# Side-chain choices in a nanobody against a SIMPL domain protein

The target is a SIMPL domain-containing protein from Rhodobacterales, and the binder is a 121-residue nanobody.

Target sequence: MWRVAVLAILVGIGLTARASAQDTPRLISVTGEGQVEVAPDMAIITLGVTHEAKNAQDAMAEVSKAVTGILTRLGETGIENRDIQTSRFSLNPVWSNRNSSNGNRAEITGFSASNAVSVRVRDLSVLGAVLTQVVQDGANDFNGLQFALQDPEPLMETARTRAVQDAMAKAQQMAAAAGVTLGAVQSIAEHSGRNQPVMMERAMMSDSSIPIAEGEVSISASVSMEFAIEN

Starting nanobody: QVQLQESGGGLVQPGGSLRLSCAASGGSLDNYVMSWVRQAPGEGREWVSSIIWSIGHTFYADSVKGRFTIARDNVKNTLYLLMDSLKSDDTAVYYCAKGRMLMPGDSPDHWGQGTQVTVSS

Modelled complex:
Amino acid sequence: MWRVAVLAILVGIGLTARASAQDTPRLISVTGEGQVEVAPDMAIITLGVTHEAKNAQDAMAEVSKAVTGILTRLGETGIENRDIQTSRFSLNPVWSNRNSSNGNRAEITGFSASNAVSVRVRDLSVLGAVLTQVVQDGANDFNGLQFALQDPEPLMETARTRAVQDAMAKAQQMAAAAGVTLGAVQSIAEHSGRNQPVMMERAMMSDSSIPIAEGEVSISASVSMEFAIEN
Amino acid sequence: QVQLQESGGGLVQPGGSLRLSCAASGGSLDNYVMSWVRQAPGEGREWVSSIIWSIGHTFYADSVKGRFTIARDNVKNTLYLLMDSLKSDDTAVYYCAKGRMLMPGDSPDHWGQGTQVTVSS
């Protein structure tokens, strides 16, 4: 009788202890955002050189000549080779697009060669002169202009700090509203892919003057944080 | 599709001024080069001026430098040509053109209808 009662108590204690070992975490989860806006200090110009000719070799020769002139001139203006890229050389046939109402087949009438030239301009005061020069040297297609920062890392540090501070403020507000005490930080995770510059164009220019307009670059960070809840 | 409509042409005396407008509708101009091209009677087309829409950077033919000013209004989606110190040689139909091309030599993607400018005494 006594040995059976002791055994049942020990089993009951063991089951109770096992049940209490699986506490559900009590957490406040928030996402904090931080942002820094600054004037850009660099531009990336993407331009194209495109030529057509009846044969492929002539089309390629014209593009090669223009690209060579552009590279030579950019070097003379003090732009370093590491800031110049030629990318996406292409050579494509030009097909006749005549209607084939009588069963005529498409045929090659020529070739189109093209190459992209990308230039980093680290001194924005010369951006207009660089644009004029590459056009004079044979760039004949505009593919874009992007304003950027040469060294975004110090600003990224600021953005991350602001994101953490924002998350902490949000967690404290939520804890107070819920009538609980905010506990220790349990986790911090940074979200990737949020650090893109954004160009904004400024006010419209007057009819009598047309300066180059620059936007601001936005460096942003986002963090997820979990905080323990304390009573 | 972007559509282009020029206005502001007319008859003016030598030394006078005109402002041409080109209203664009049907799309953003942000990745385009906008141009003015003119054609005198019996002549080929002559490139006059261009502007890179996104940044406002401008180019001028030597024949018009210092006399003509190209401008843009992003809010109204409108291209302008302010013509000062007009000469009889400036008599032409003036066309607004949209393309990605920076220099004369290639055809733009779209043309306006043109507006006549006549400079005579």

The site combines a helical patch of the target (L127, G128, L131, T132 and V135) with a strand that runs from polar N140 and D141 to hydrophobic F142, L145 and F147. Target M200 and R202 lie nearby. Numbering is sequential along each chain and follows no antibody scheme. All structures and outcomes here come from computation, with no affinity measured.

## S54L

What happens to predicted affinity when S54L is introduced into the binder? It rises. In the CDR2 loop, the small, polar S54 only grazes target F142, whereas leucine rests against target F147. Covering that aromatic ring with a hydrophobic side chain probably helps, although the pose also shifts and binder L102 loses contact with target V135. S54L is carried forward.

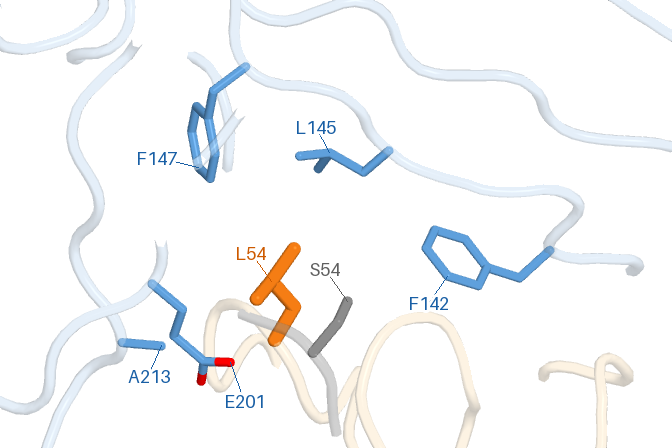
S54L near target F142, L145 and F147, with the old side chain gray, the new one orange and target residues blue. Only one of the repeated predictions is pictured each time, with dashes for its possible hydrogen bonds; the text follows the consensus of the predictions, so the two can differ.

## I52M and L54A

Is the I52M/L54A design predicted to outperform the best design so far at binding? No, it underperforms. In CDR2, methionine keeps isoleucine's contacts with target L131 and F142. Alanine gives up target F147 and merely brushes L145 and M200 in a shifted pose. Lost hydrophobic bulk at position 54 is a plausible cause, but the two effects cannot be separated. Neither substitution is kept.

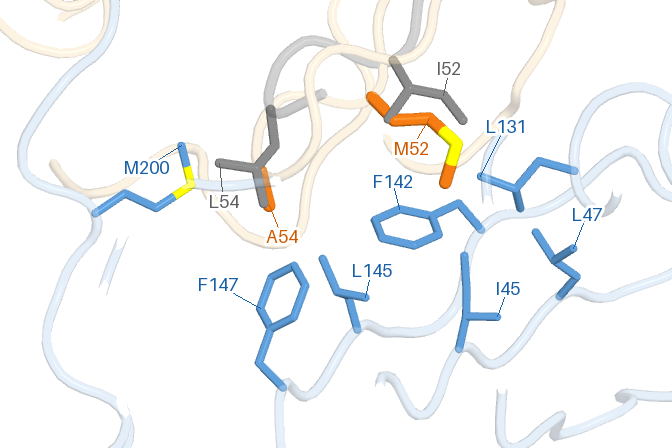
I52M and L54A among target L131, F142, L145, F147 and M200.

## N31I and Y32L

Good or bad for predicted binding: N31I with Y32L? Bad. In CDR1, position 31 trades a faint contact with target F142 for one with L145. Binder Y32 has no consistent partner, while L32 lies against target F142, G144 and L145. These contacts belong to a different pose, so they may replace a better arrangement instead of adding to it. Both substitutions are dropped.

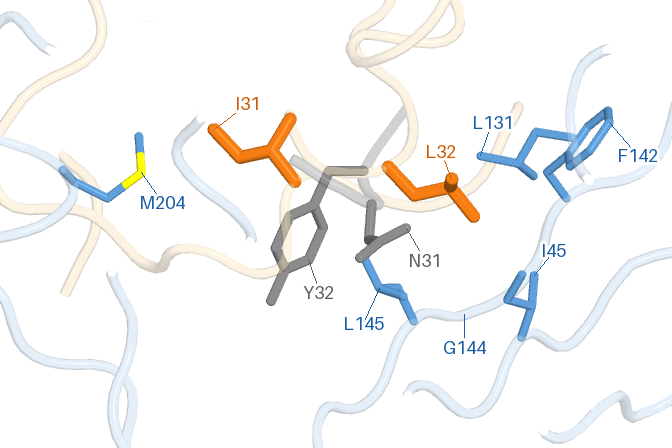
N31I and Y32L near target F142, G144 and L145, with the old binder laid onto the new pose.

## L54Y and S107V

Is L54Y with S107V neutral as far as modelled binding goes? No, it is strongly detrimental. Beforehand, binder L54 contacts target F147 and S107 in CDR3 has no regular partner. Afterward, the binder cannot be placed reliably. Tyrosine may be too bulky for the space leucine fills, or valine may disturb CDR3. The best design so far still carries only S54L.

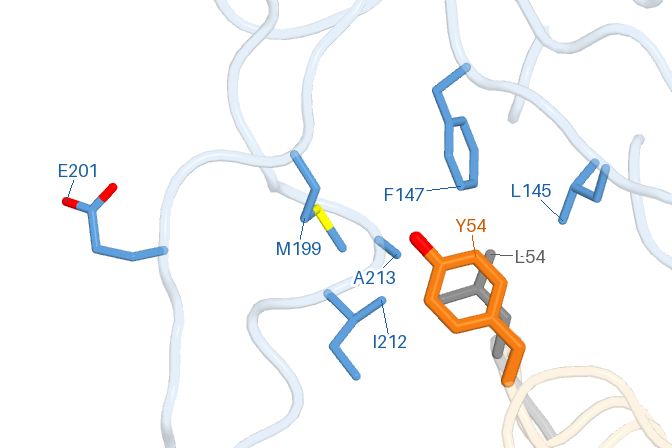
L54Y with target L145, F147, M199 and E201.

## I55T and M103L

How does computed affinity respond when I55T and M103L are introduced? It falls sharply. I55 in CDR2 sits against target L145 and F147, while M103 in CDR3 only skims target V135 and A139. The new design has no dependable pose. A smaller, polar threonine would seem ill suited to that hydrophobic patch, though M103L may contribute. Neither is retained.

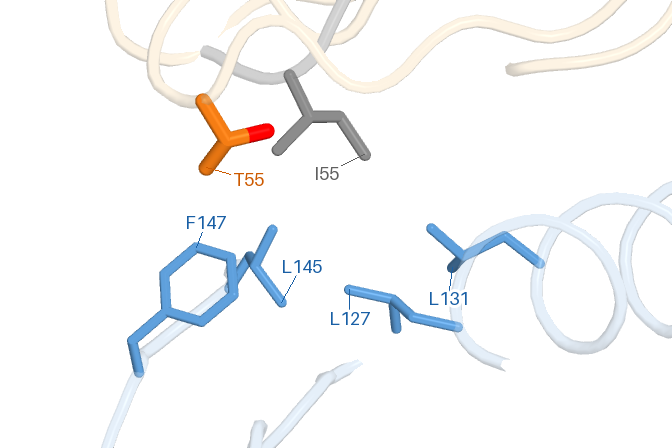
I55T beside target L127, L131, L145 and F147.

## G56A and M101K

Does the G56A/M101K design outperform the best design so far in predicted binding? Yes, it does. Position 56 in CDR2 makes no lasting target contact as either residue. In CDR3, M101 lies against target N140 and D141, which lysine touches only lightly. A positive charge near acidic D141 could help, as could alanine stiffening its loop, but the contacts alone do not explain the gain. Both substitutions join S54L.

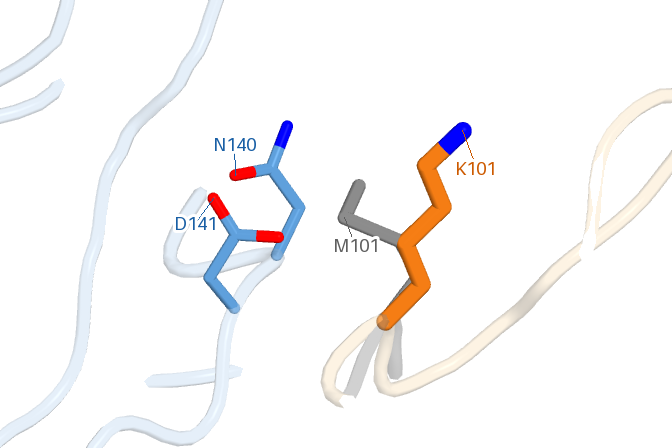
M101K next to target N140 and D141.

## N31V and L102T

Are N31V and L102T good or bad for modelled binding? Very bad. L102 in CDR3 forms a backbone-to-backbone hydrogen bond with target N140 and nestles against N140, D141 and F142. Binder N31 just grazes target F142, G144 and L145. With the substitutions, no trustworthy pose emerges. Threonine may be too short and polar to replace leucine, although N31V could share the blame. Both are discarded.

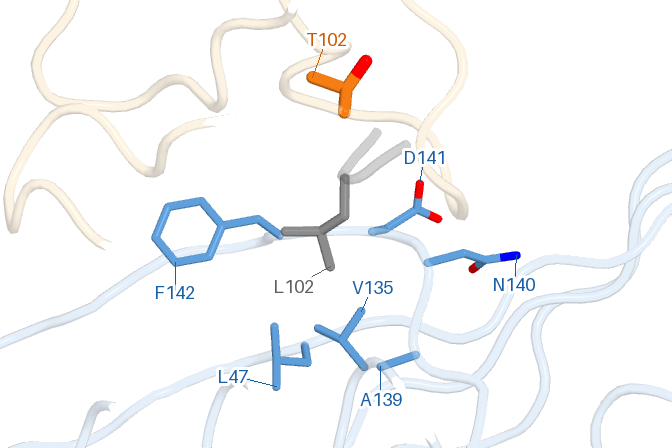
L102T near target N140, D141 and F142, with the variant laid onto the earlier design's pose.

## V33M and R100V

Is V33M with R100V a neutral change for predicted binding? No, it is highly detrimental. V33 in CDR1 touches target F142, while R100 in CDR3 pairs its backbone with that of F142 and hydrogen-bonds to the backbone of target N143. The altered binder's placement is uncertain. Methionine might crowd the aromatic ring, and valine might unsettle the pairing with the strand. Neither goes forward.

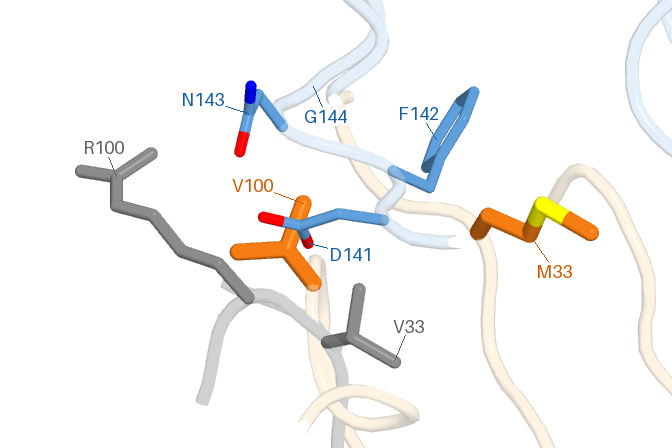
V33M and R100V with target D141, F142, N143 and G144.

## D30E and K101D

What happens to expected affinity when the binder takes on D30E and K101D? It drops steeply. D30 in CDR1 forms a salt bridge with target R202, and binder K101 lightly touches target N140 and D141. The new design adopts another pose, with E30 against target G215 and D101 against target N143. Repulsion from D141 and loss of the salt bridge are both reasonable explanations. The pair is set aside.

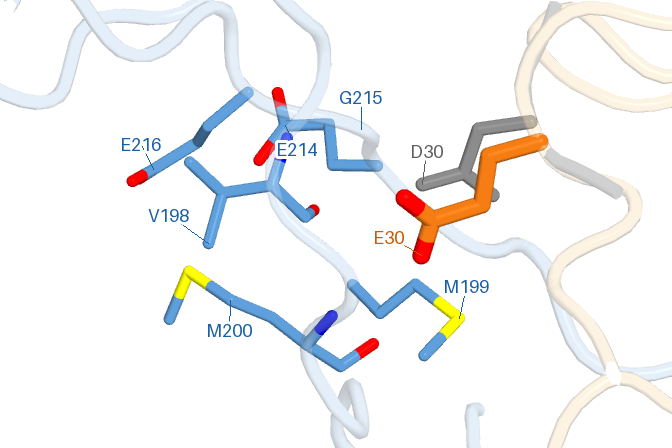
D30E near target E214, G215 and E216, with the old binder laid onto the new pose.

## L54I and P108A

Is the L54I/P108A design expected to bind better than the best design so far? Yes, it comes out ahead. By this stage, binder L54 only brushes target L145 and R202. Isoleucine fits against target L145, F147 and M200, and neighboring binder I55 gains contact with target L127. Position 108 in CDR3 has no steady partner either way. Isoleucine's branching probably suits this hydrophobic patch, though an indirect effect of P108A remains possible. Both are carried forward.

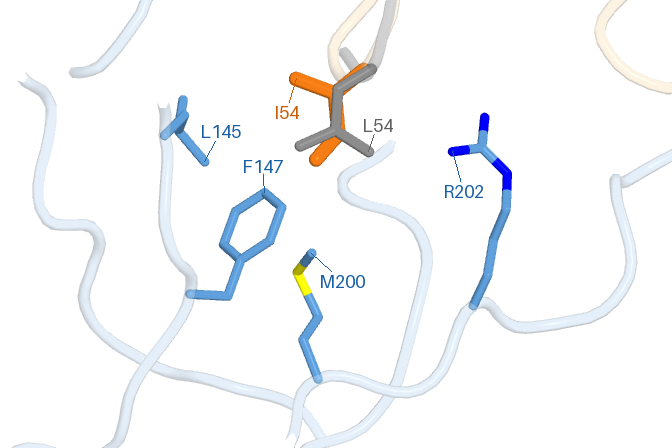
L54I among target L145, F147, M200 and R202.

## Y32W

Good or bad for computed binding: Y32W? Neither. Tyrosine and tryptophan both make only marginal contact with target F142, so the larger ring apparently covers little extra target surface. Binder I55 picks up a contact with target P211, without clear benefit. Y32 stays.

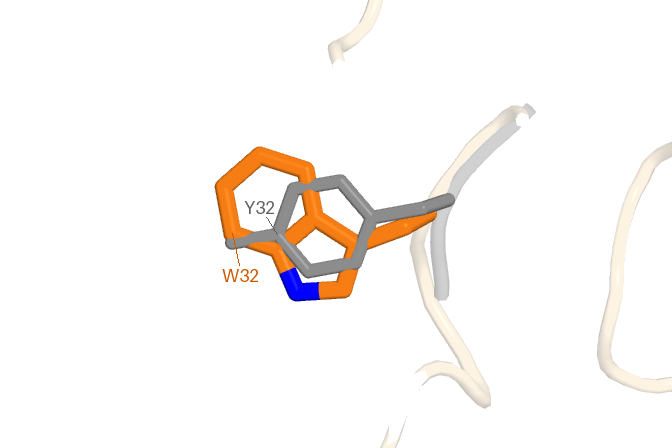
Y32W, with no target residue close enough to be drawn.

## N31M and L102Q

Are N31M and L102Q neutral as far as predicted binding goes? No, together they are severely detrimental. Binder N31 now hydrogen-bonds to the backbone of target L145, and binder L102 still lies along target N140, D141 and F142. The substituted design yields no reliable pose. Methionine lacks asparagine's amide, while glutamine puts an amide in place of a hydrophobic tip, and either could be costly. Neither is adopted.

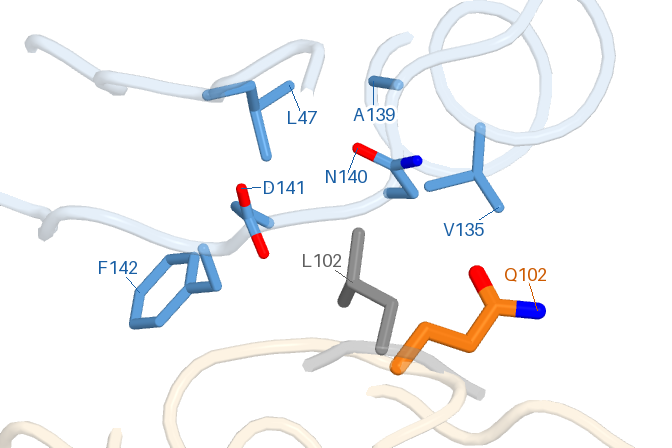
L102Q near target N140, D141 and F142, with the variant laid onto the earlier design's pose.

## L102I

What happens to modelled affinity when L102I is introduced? It holds about steady. Isoleucine preserves the backbone hydrogen bond to target N140 and the packing against N140 and D141, while exchanging target F142 for V135. One hydrophobic contact seems to make up for the other. The best design so far keeps L102.

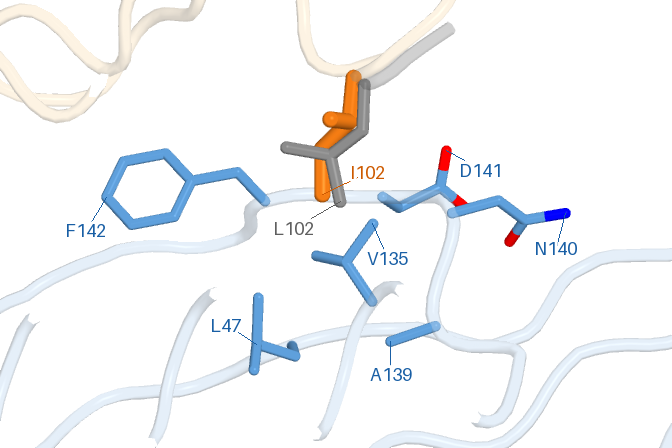
L102I with target V135, N140, D141 and F142.

## H57Q

Does the H57Q design outperform the best design so far in computed binding? No, they perform alike. H57 in CDR2 leans on target G128 and L131, and hydrogen-bonds to T132 and the G128 backbone. Glutamine retains all but the backbone bond, which suggests that this bond is dispensable when a similarly sized polar residue fills the space. H57 remains.

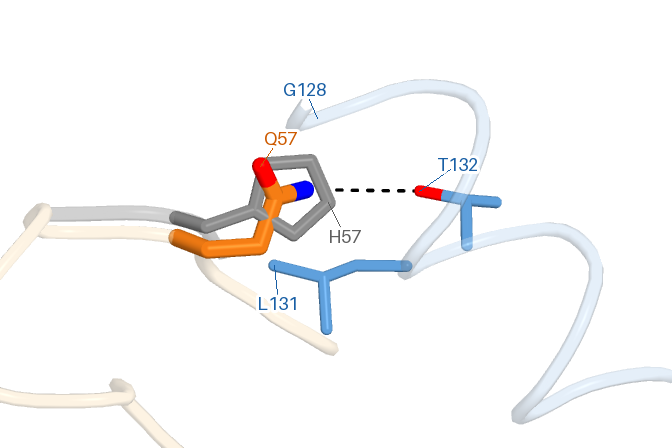
H57Q beside target G128, L131 and T132.

## I52F and H57F

Are I52F and H57F good or bad for predicted binding? Bad. At binder position 52, phenylalanine keeps target L131 but swaps F142 for target L47. At position 57, it rests on target G128, L131 and T132 without histidine's hydrogen bonds. Extra bulk at the first position or lost polar bonding at the second could account for the decline. Neither substitution is kept.

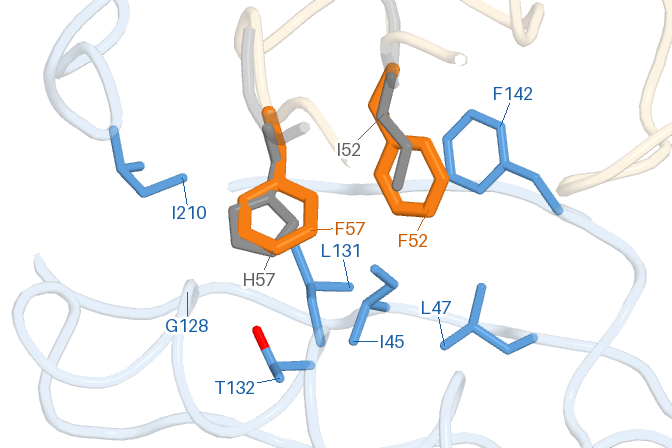
I52F and H57F among target L47, G128, L131, T132 and F142.

## What the target wants from a binder

The best design overall carries S54I, G56A, M101K and P108A relative to the start. It is predicted to bind far better than the starting nanobody, and its interface is modelled with confidence.

Final nanobody: QVQLQESGGGLVQPGGSLRLSCAASGGSLDNYVMSWVRQAPGEGREWVSSIIWIIAHTFYADSVKGRFTIARDNVKNTLYLLMDSLKSDDTAVYYCAKGRKLMPGDSADHWGQGTQVTVSS

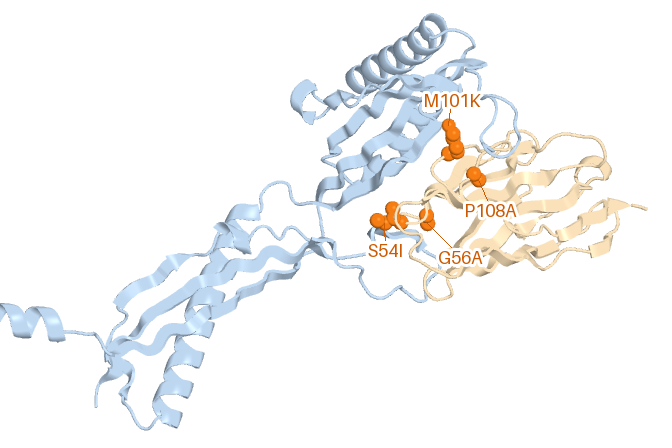
The whole final complex, with the target pale blue, the binder pale orange and side chains that differ from the start as orange spheres.

The predictions favor branched hydrophobic side chains in CDR2. Binder I52 covers target L131 and F142, I54 meets target L145, F147 and M200, and I55 spans the helix and strand. Binder V33 and F59 extend this surface to target F142 and V135, respectively. At position 57, histidine and glutamine serve about equally, each hydrogen-bonding to target T132.

In CDR3, the favored arrangement pairs the backbones of R100 and L102 with target F142 and N140, and position 102 accepts leucine or isoleucine. Complementary charges flank the interface in the final model: binder K101 forms a salt bridge with target D141, and binder D30 with target R202. Binder N31 and framework N74 add hydrogen bonds to the target's L145 backbone and R202, respectively.

The predictions disfavor designs with a very small residue or tyrosine at binder position 54, methionine or phenylalanine at 52, polar residues at 55 or 102, hydrophobic replacements for N31, an acid at 101, or V33M with R100V. Most of these cautions come from paired substitutions, so they apply more firmly to the pairs than to any one residue.